Designing an antibody against a Bdellovibrio HPt domain

The target was an HPt domain-containing protein from Bdellovibrio bacteriovorus: MNKLDFKEVLDRNFLGDWDLFKIVTDTFCDTVPGQLGDLKAAIASRQNKRIKETAHKLKGSVAHFHHLDPVTTAKSIEEQWQNPNYPEIEASFIRLNGEILTLMADLKTICSAK

The starting binder was an antibody Fv: VH: EVQLQESGPSLVKPSQTLSLTCSVTGDSSSILFWSWIRKFPGNKLEYMGYIHLIGKTKYHPSLKSRISITRDTSKNQHYLQLSSVTTEDTATYYCANAQGDYWGEGTLVTVSA VL: DIVLTQSPATLSVTPGDSVSLSCRASQSVSDKLHWYQQKSHESPRLLIKYASELESGIPSRFSGSGSGTDFTLSINSVETEDFGMYFCQQVKSSSFTFGGGTKLEIK

The predicted pose of the binder on its target:
């Protein structure tokens, strides 16, 4: 797992705008745990349309931050909604959840140090 | 593929407000920043500012008192307003994403009495 | 404001020549520098992002190098389609300043 490169994320994803970074980060950390829970519940109940919708929303949230793997993983879950491979989707969720939790921890550390 | 197109008046009188629209078509879901750039006679480019997906803006300091960038997400459009124009605001105006990989065709705006 | 000085102002070459265009910043921008091409009556076209990253769809004869204050755009074996204006842009500060440009023209 690559550790978040704060300087790269701020410069590339936020154009060096610290105030914007803080607003988006605070919103991300406040809302994403619920989004993960929604996706987990959708997968557990095998509600295919909800899997698509919750994965799509999560994909958009992580796109603010430089983590191509989480975006790719969320997209792969989203695209399987019509003909799901549930074991693969569950494995992908575990990976996605772990990477997002690491991202949130890194973001909180960065925002606390300022 | 994303396409951007500027529209608005080509002639504006001094002291009026210049208003331009950028219309976006195609899959723009990965674009987080919408910006305006202008090119003066003599090939000088000026980055005017941007608006982020969440609505936050940032403007060139020399324009901060006169510029407004806004958006309408339901129409997939963003707008430039530049108040109190002078002949020195004559330029070709472009909309673009902030990463610079998508640009509109540009629209020439002449400020003349 | 960070000032970008491009040199030379005009560069006259024959197709097949290799050229280097310079962009110098008044203070460090680390790797936060982009290169654009603009032909007459066209919009700018992104060539190089972040000093050295070739944009998708741009021919490999283009390359960028440098960091800090001194940056170079190199074109290996210039083709007739390469003539036009070249601009650098810094994206370190919020003004996102452009250089004055270099005109690449046929000798």
């Amino acid at each position: 797992m690559n550790k978040l490169d704060f300087k790269e994320v701020l410069d590339r994803n936020f154009l060096g705008d610290w105030d914007l970074f803080k607003i988006v980060t605070d919103t991300f950390c406040d809302t994403v745990p619920g989004q993960l829970g929604d996706l987990k519940a959708a997968i557990a109940s095998r509600q295919n349309k909800r899997i698509k919708e919750t994965a799509h929303k999560l994909k958009g949230s992580v796109a603010h931050f430089h983590h191509l793997d989480p975006v790719t993983t969320a997209k792969s879950i989203e695209e399987q909604w019509q003909n799901p491979n549930y074991p693969e989707i569950e494995a992908s969720f575990i990976r996605l959840n772990g990477e997002i939790l690491t991202l949130m921890a890194d973001l909180k550390t960065i925002c606390s140090a300022k | 593929e994303v396409q951007l197109q500027e529209s608005g008046p080509s002639l504006v009188k001094p002291s009026q407000t210049l208003s331009l629209t950028c219309s976006v078509t195609g899959d723009s879901s990965s674009i987080l920043f919408w910006s305006w750039i202008r090119k003066f006679p003599g090939n000088k480019l000026e980055y005017m500012g941007y608006i982020h997906l969440i609505g936050k803006t940032k403007y060139h300091p020399s324009l901060k008192s006169r510029i407004s960038i806004t958006r309408d997400t339901s129409k997939n459009q963003h707008y430039l307003q530049l108040s109190s124009v002078t002949t020195e605001d004559t330029a070709t105006y472009y909309c673009a994403n902030a990463q610079g990989d998508y640009w509109g065709e540009g629209t020439l705006v002449t400020v003349s009495a | 404001d960070i000032v970008l000085t491009q040199s030379p102002a005009t560069l006259s070459v024959t197709p097949g020549d290799s050229v280097s265009l310079s962009c110098r910043a008044s203070q460090s921008v680390s790797d936060k520098l982009h290169w654009y091409q603009q032909k007459s009556h066209e919009s700018p076209r992104l060539l190089i992002k972040y000093a050295s990253e070739l944009e998708s769809g741009i021919p490999s004869r283009f390359s960028g190098s440098g960091s800090g204050t001194d940056f170079t755009l190199s074109i290996n074996s210039v083709e007739t389609e390469d003539f036009g204006m070249y601009f650098c842009q810094q994206v370190k500060s919020s003004s996102f300043t452009f250089g004055g440009g270099t005109k690449l023209e046929i000798k």

Binder residues are marked HC for the heavy chain or LC for the light chain, and numbering runs sequentially along each chain. All structures and outcomes here were predicted computationally, and none was tested by experiment.

The target site combined helices with a loop carrying L15 and D17. Its hydrophobic patch of F14, L15, L20, I23 and V24 was accompanied by charged D11, R12, D17 and D19, and by a helical stretch from H56 to H64.

In the starting model, HC F33 lay against target N13, F14, L15 and L20. HC Y50, HC A98 and LC F96 also met target L15, while HC H52, I54 and K56 gathered around target L20. HC Y50 and K56 made polar contacts with target D17. LC K32 paired with target D11, and LC Y50 and E53 met target R12.

Round 1. HC S29E+K56R was predicted to strengthen binding over the starting design. HC S29 had no lasting contact, whereas the glutamate formed a salt bridge with target K59. At HC 56, arginine kept the lysine's contacts with target D17 and L20, gave up I23 and added a salt bridge to D19. Its broad guanidinium group suits neighboring carboxylates, but neither substitution was tried alone, so the credit could not be divided. The pair became the running best.

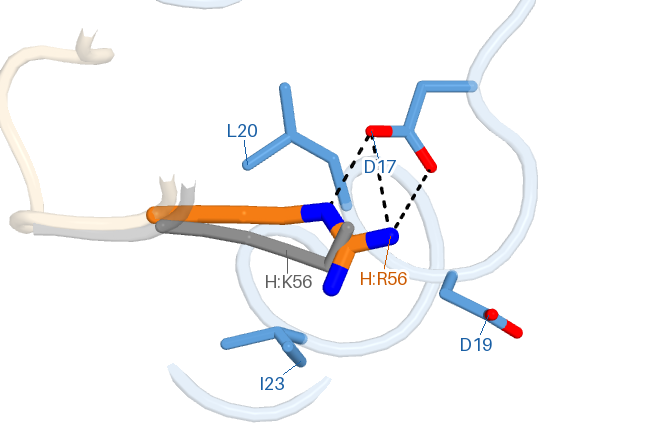
HC K56R is shown with target D17, D19, L20 and I23, with the old side chain in gray, the new one in orange and target residues in blue. Throughout, dashed lines are the polar contacts of just the one model drawn; the text counts only contacts that most of the models share.

Round 2. With HC H52N, computed binding went up sharply. The histidine had rested against target L20; the smaller asparagine kept that contact and hydrogen-bonded to target D17. The binder also shifted, bringing HC L32, L53 and I54 against target F14, L20 and D19, respectively. The move cost the HC E29 salt bridge to target K59, the HC Y50 hydrogen bond to target D17 and the HC I54 contact with target V24. The gain may therefore have reflected a better overall fit as well as the new hydrogen bond. This substitution was carried forward.

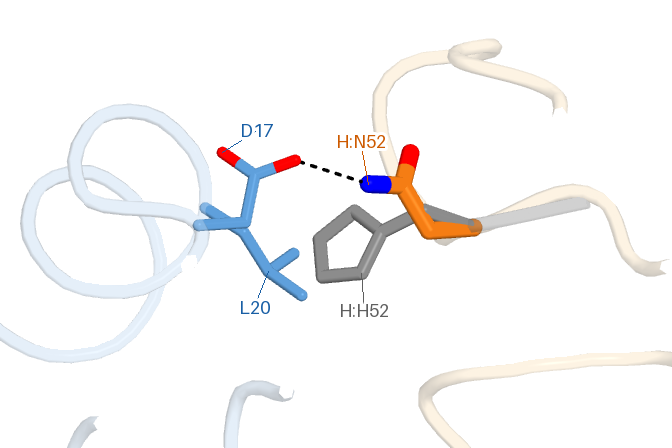
HC H52N is shown with target D17 and L20, with the old binder laid onto the new pose.

Round 3. LC D31S left computed binding about the same. The aspartate had formed a salt bridge with target R12, and serine made no lasting contact. That bridge apparently contributed little, perhaps because pairing charges barely repays the cost of taking them out of water. The running best stood.

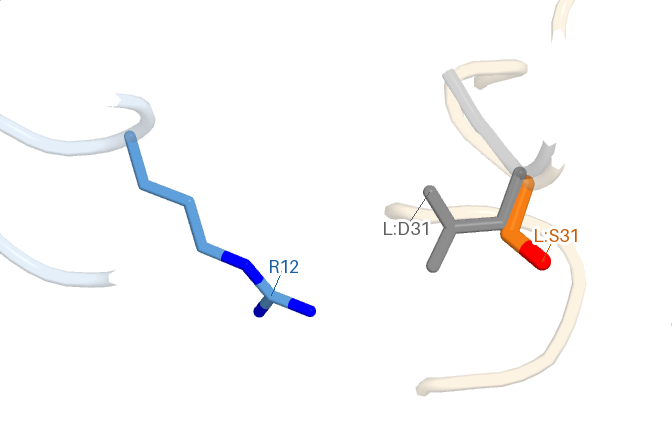
LC D31S is shown beside target R12.

Round 4. HC F33Y was predicted to destabilize the complex. Tyrosine retained the ring's contacts with target F14, L15 and L20 and added a hydrogen bond to the F14 backbone, so the contacts alone did not explain the loss. Possibly, burying a hydroxyl in this hydrophobic patch cost more than the bond returned. Phenylalanine was retained.

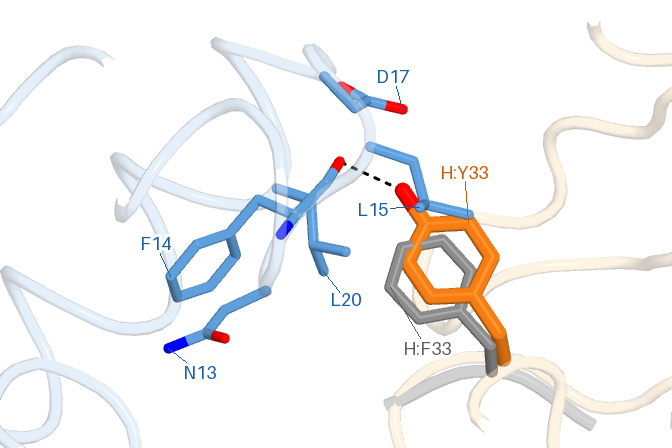
HC F33Y is shown among target N13, F14, L15, D17 and L20.

Round 5. LC K32Y was computed to be roughly neutral. The lysine's salt bridge with target D11 gave way to a tyrosine lying against the same residue. Either the new packing made up for the charge pair or neither mattered much, and the substitution was not kept.

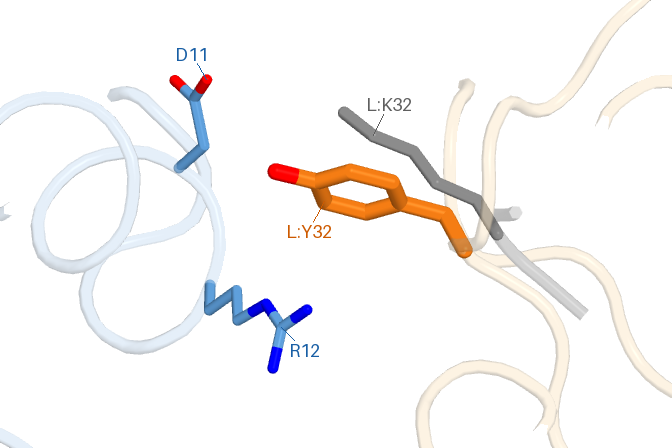
LC K32Y is shown near target D11 and R12.

Round 6. HC A98Y made little difference to predicted binding. Alanine had only grazed target L15, while tyrosine made fuller contact, and a backbone hydrogen bond appeared between HC E29 and target H64. There seemed to be room for a large ring, but the added contacts brought no clear benefit. The running best kept its alanine.

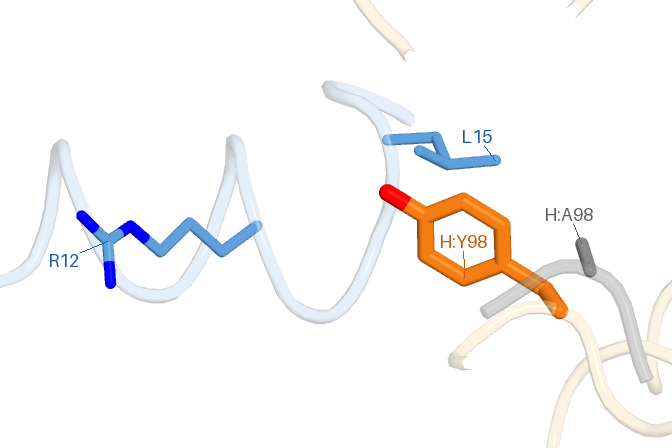
HC A98Y is shown with target R12 and L15.

Round 7. With LC D31I, computed binding held level. Isoleucine lost the salt bridge to target R12 and scarcely reached that residue. Since both a small polar side chain and a branched hydrophobic one had now replaced the aspartate without clear cost, its charge appeared dispensable. Nothing was carried forward.

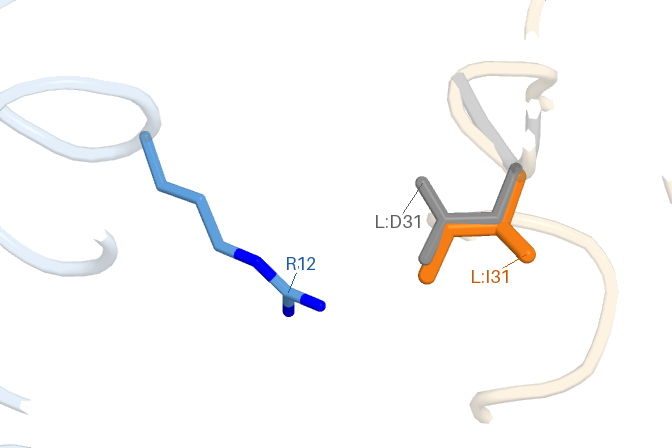
LC D31I is shown beside target R12.

Round 8. LC F96P was predicted neither to strengthen nor to weaken binding appreciably. Phenylalanine had leaned on target L15, and proline had no stable contact with the target. HC F33 also covered that leucine, which may have made the LC ring redundant. The running best was unchanged.

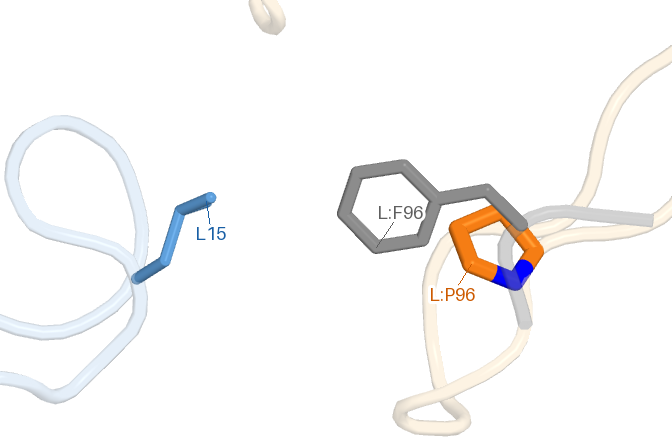
LC F96P is shown next to target L15.

Round 9. The HC D27E variant was expected to bind about as well as the running best. Glutamate preserved the hydrogen bond to target H56 and, being one methylene longer, also lay against the histidine. Either acid seemed adequate for this partner, and the aspartate stayed.

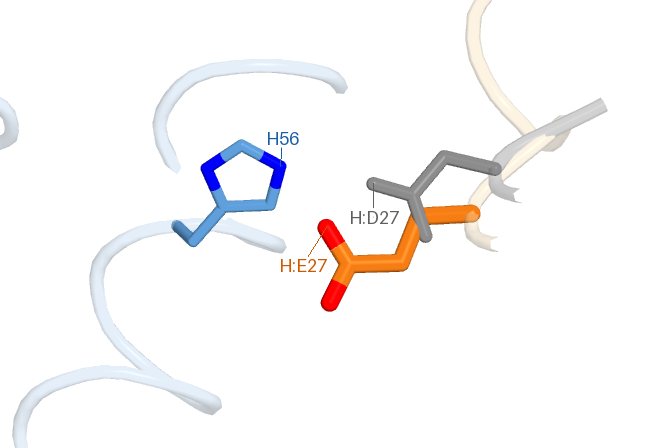
HC D27E is shown with target H56.

Round 10. HC F33I+N52K was computed to be unfavorable. Isoleucine still touched target F14, L15 and L20. Lysine replaced the asparagine's hydrogen bond to target D17 with a salt bridge and lay along L15, D17 and L20, while HC E29 gained a backbone hydrogen bond with target H64. These contacts offered no obvious cause for the decline. A branched side chain may have fitted less well than a flat ring, or lysine may have been too long or too charged for its place. The effects could not be separated, and both substitutions were dropped.

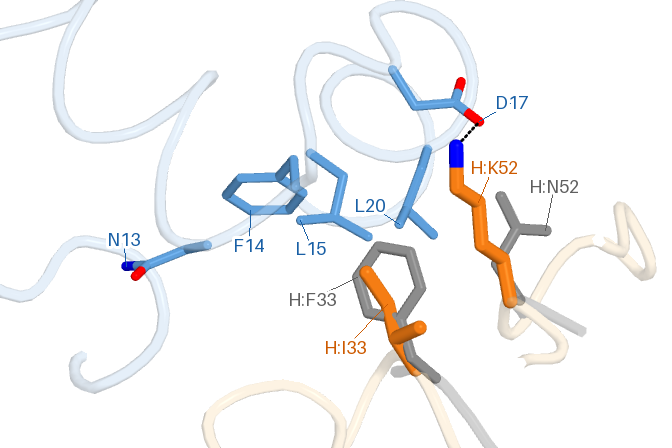
HC F33I+N52K is shown among target N13, F14, L15, D17 and L20.

Round 11. For HC F33L + LC F96L, computed binding went down steeply. Leucine at HC 33 held target L15 but lost F14 and L20, while leucine at LC 96 still met target L15. HC N52 lost its hydrogen bond to target D17, and HC L53 and I54 came away from target L20 and D19, respectively. New contacts from HC D27 to target K59, and from HC L32 and Q99 to target N13, did not compensate. Because LC 96 had tolerated even proline, HC F33L was the likelier cause, although it was not tested alone. Neither was kept.

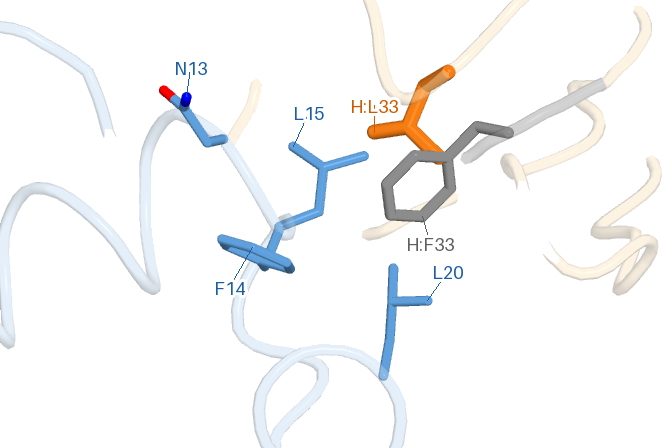
HC F33L is shown with target N13, F14, L15 and L20.

Round 12. HC S30N was predicted to stabilize the complex. Serine had merely brushed target H64, whereas asparagine settled against G60 and H64 and hydrogen-bonded to the histidine. Glycine leaves an open spot on a helix surface, and the longer amide probably filled that space while reaching a polar partner. This variant became the running best.

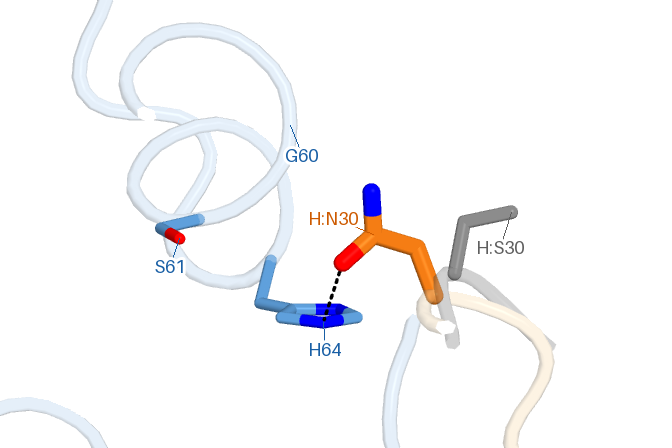
HC S30N is shown beside target G60, S61 and H64.

Round 13. The LC Y50G variant was expected to be a weaker binder. Tyrosine had lain against target R12, which glycine hardly touched, and the salt bridge from LC D31 to that arginine also disappeared. As the bridge had been dispensable in rounds 3 and 7, the missing ring was the more plausible cause. Aromatic faces suit arginine, though glycine may also have loosened the loop. The tyrosine stayed.

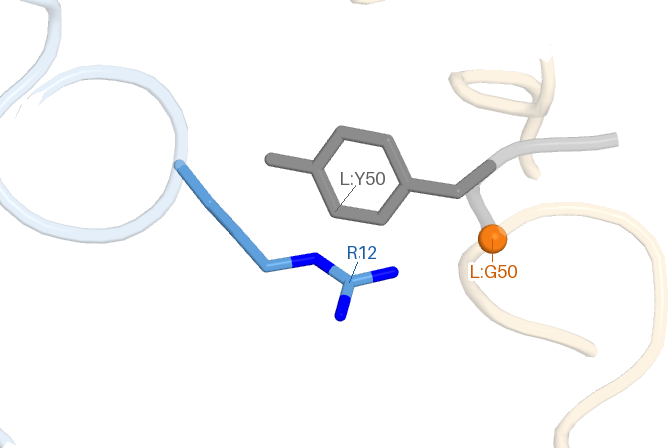
LC Y50G is shown with target R12.

Round 14. HC F33L+L53R was predicted to weaken binding greatly. Leucine at HC 33 reached target L15 and L20 but no longer F14. At HC 53, arginine left target L20 to lie against H64 and hydrogen-bond with it. HC N30, L32 and Y50 lost their packing against target H64, V24 and L15, respectively, although LC K32 gained packing against target D11. The pair probably thinned the hydrophobic cover, and arginine may have competed with HC N30. Both designs containing HC F33L had fared very poorly, which cast suspicion on it without isolating it. The pair was discarded.

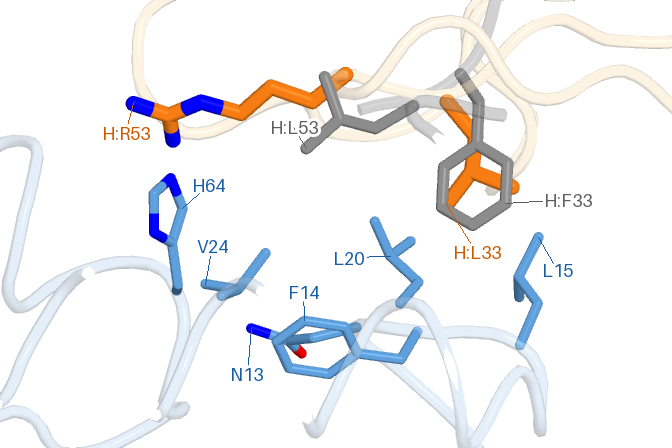
HC F33L+L53R is shown among target N13, F14, L15, L20, V24 and H64.

Round 15. Computed binding went down with HC L53H. Histidine touched target L20 as leucine had, and HC L32 gained a contact there too, so lost contacts did not account for the result. A polar imidazole was plausibly a poorer partner for the target's leucine than an aliphatic side chain. The running best stood.

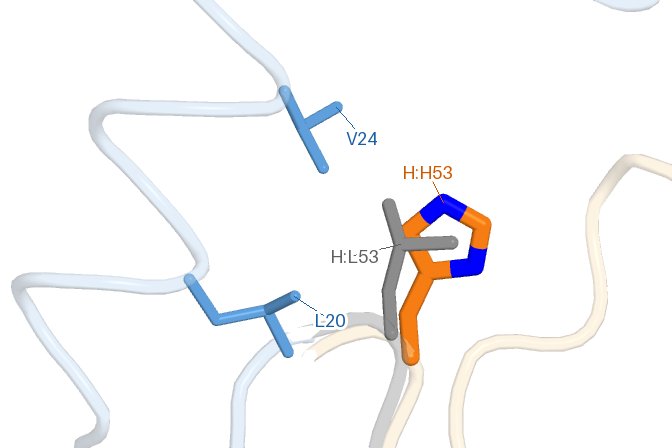
HC L53H is shown near target L20 and V24.

The best design overall came from round 12 and carried HC S29E+S30N+H52N+K56R with an unchanged LC. It was expected to be a far stronger binder than the start, and its interface was modelled with confidence. Its sequence was: VH: EVQLQESGPSLVKPSQTLSLTCSVTGDSENILFWSWIRKFPGNKLEYMGYINLIGRTKYHPSLKSRISITRDTSKNQHYLQLSSVTTEDTATYYCANAQGDYWGEGTLVTVSA VL: DIVLTQSPATLSVTPGDSVSLSCRASQSVSDKLHWYQQKSHESPRLLIKYASELESGIPSRFSGSGSGTDFTLSINSVETEDFGMYFCQQVKSSSFTFGGGTKLEIK

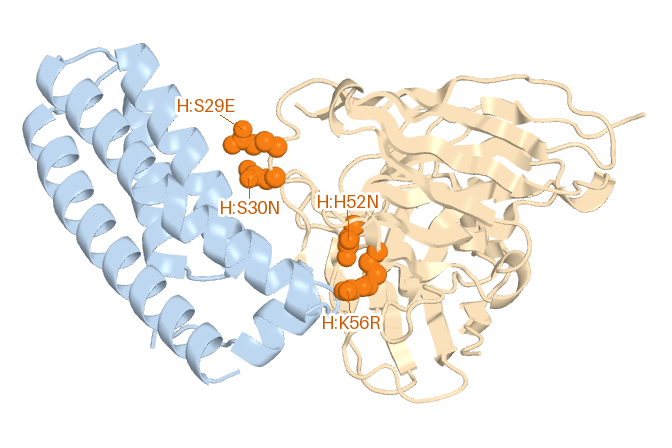
The whole final complex is shown with the target in pale blue, the binder in pale orange and the side chains that differ from the start as orange spheres.

Taken together, the predictions favored nonpolar cover for target F14, L15 and L20, with phenylalanine at HC 33 and leucine at HC 53, alongside HC L32, Y50 and I54, which were never varied. Around this patch they favored asparagine at HC 52 for target D17, asparagine at HC 30 for target G60 and H64, and tyrosine at LC 50 for target R12. Arginine at HC 56 suited target D17 and D19, although its benefit was seen only together with HC S29E, whose salt bridge did not last. HC 27 and 98 and LC 31, 32 and 96 tolerated the single substitutions tried without clear gain. The predictions argued against adding a hydroxyl at HC 33, placing a polar side chain at HC 53 and stripping the side chain from LC 50. On the less direct evidence of paired substitutions, they also disfavored trading the HC 33 ring for an aliphatic side chain.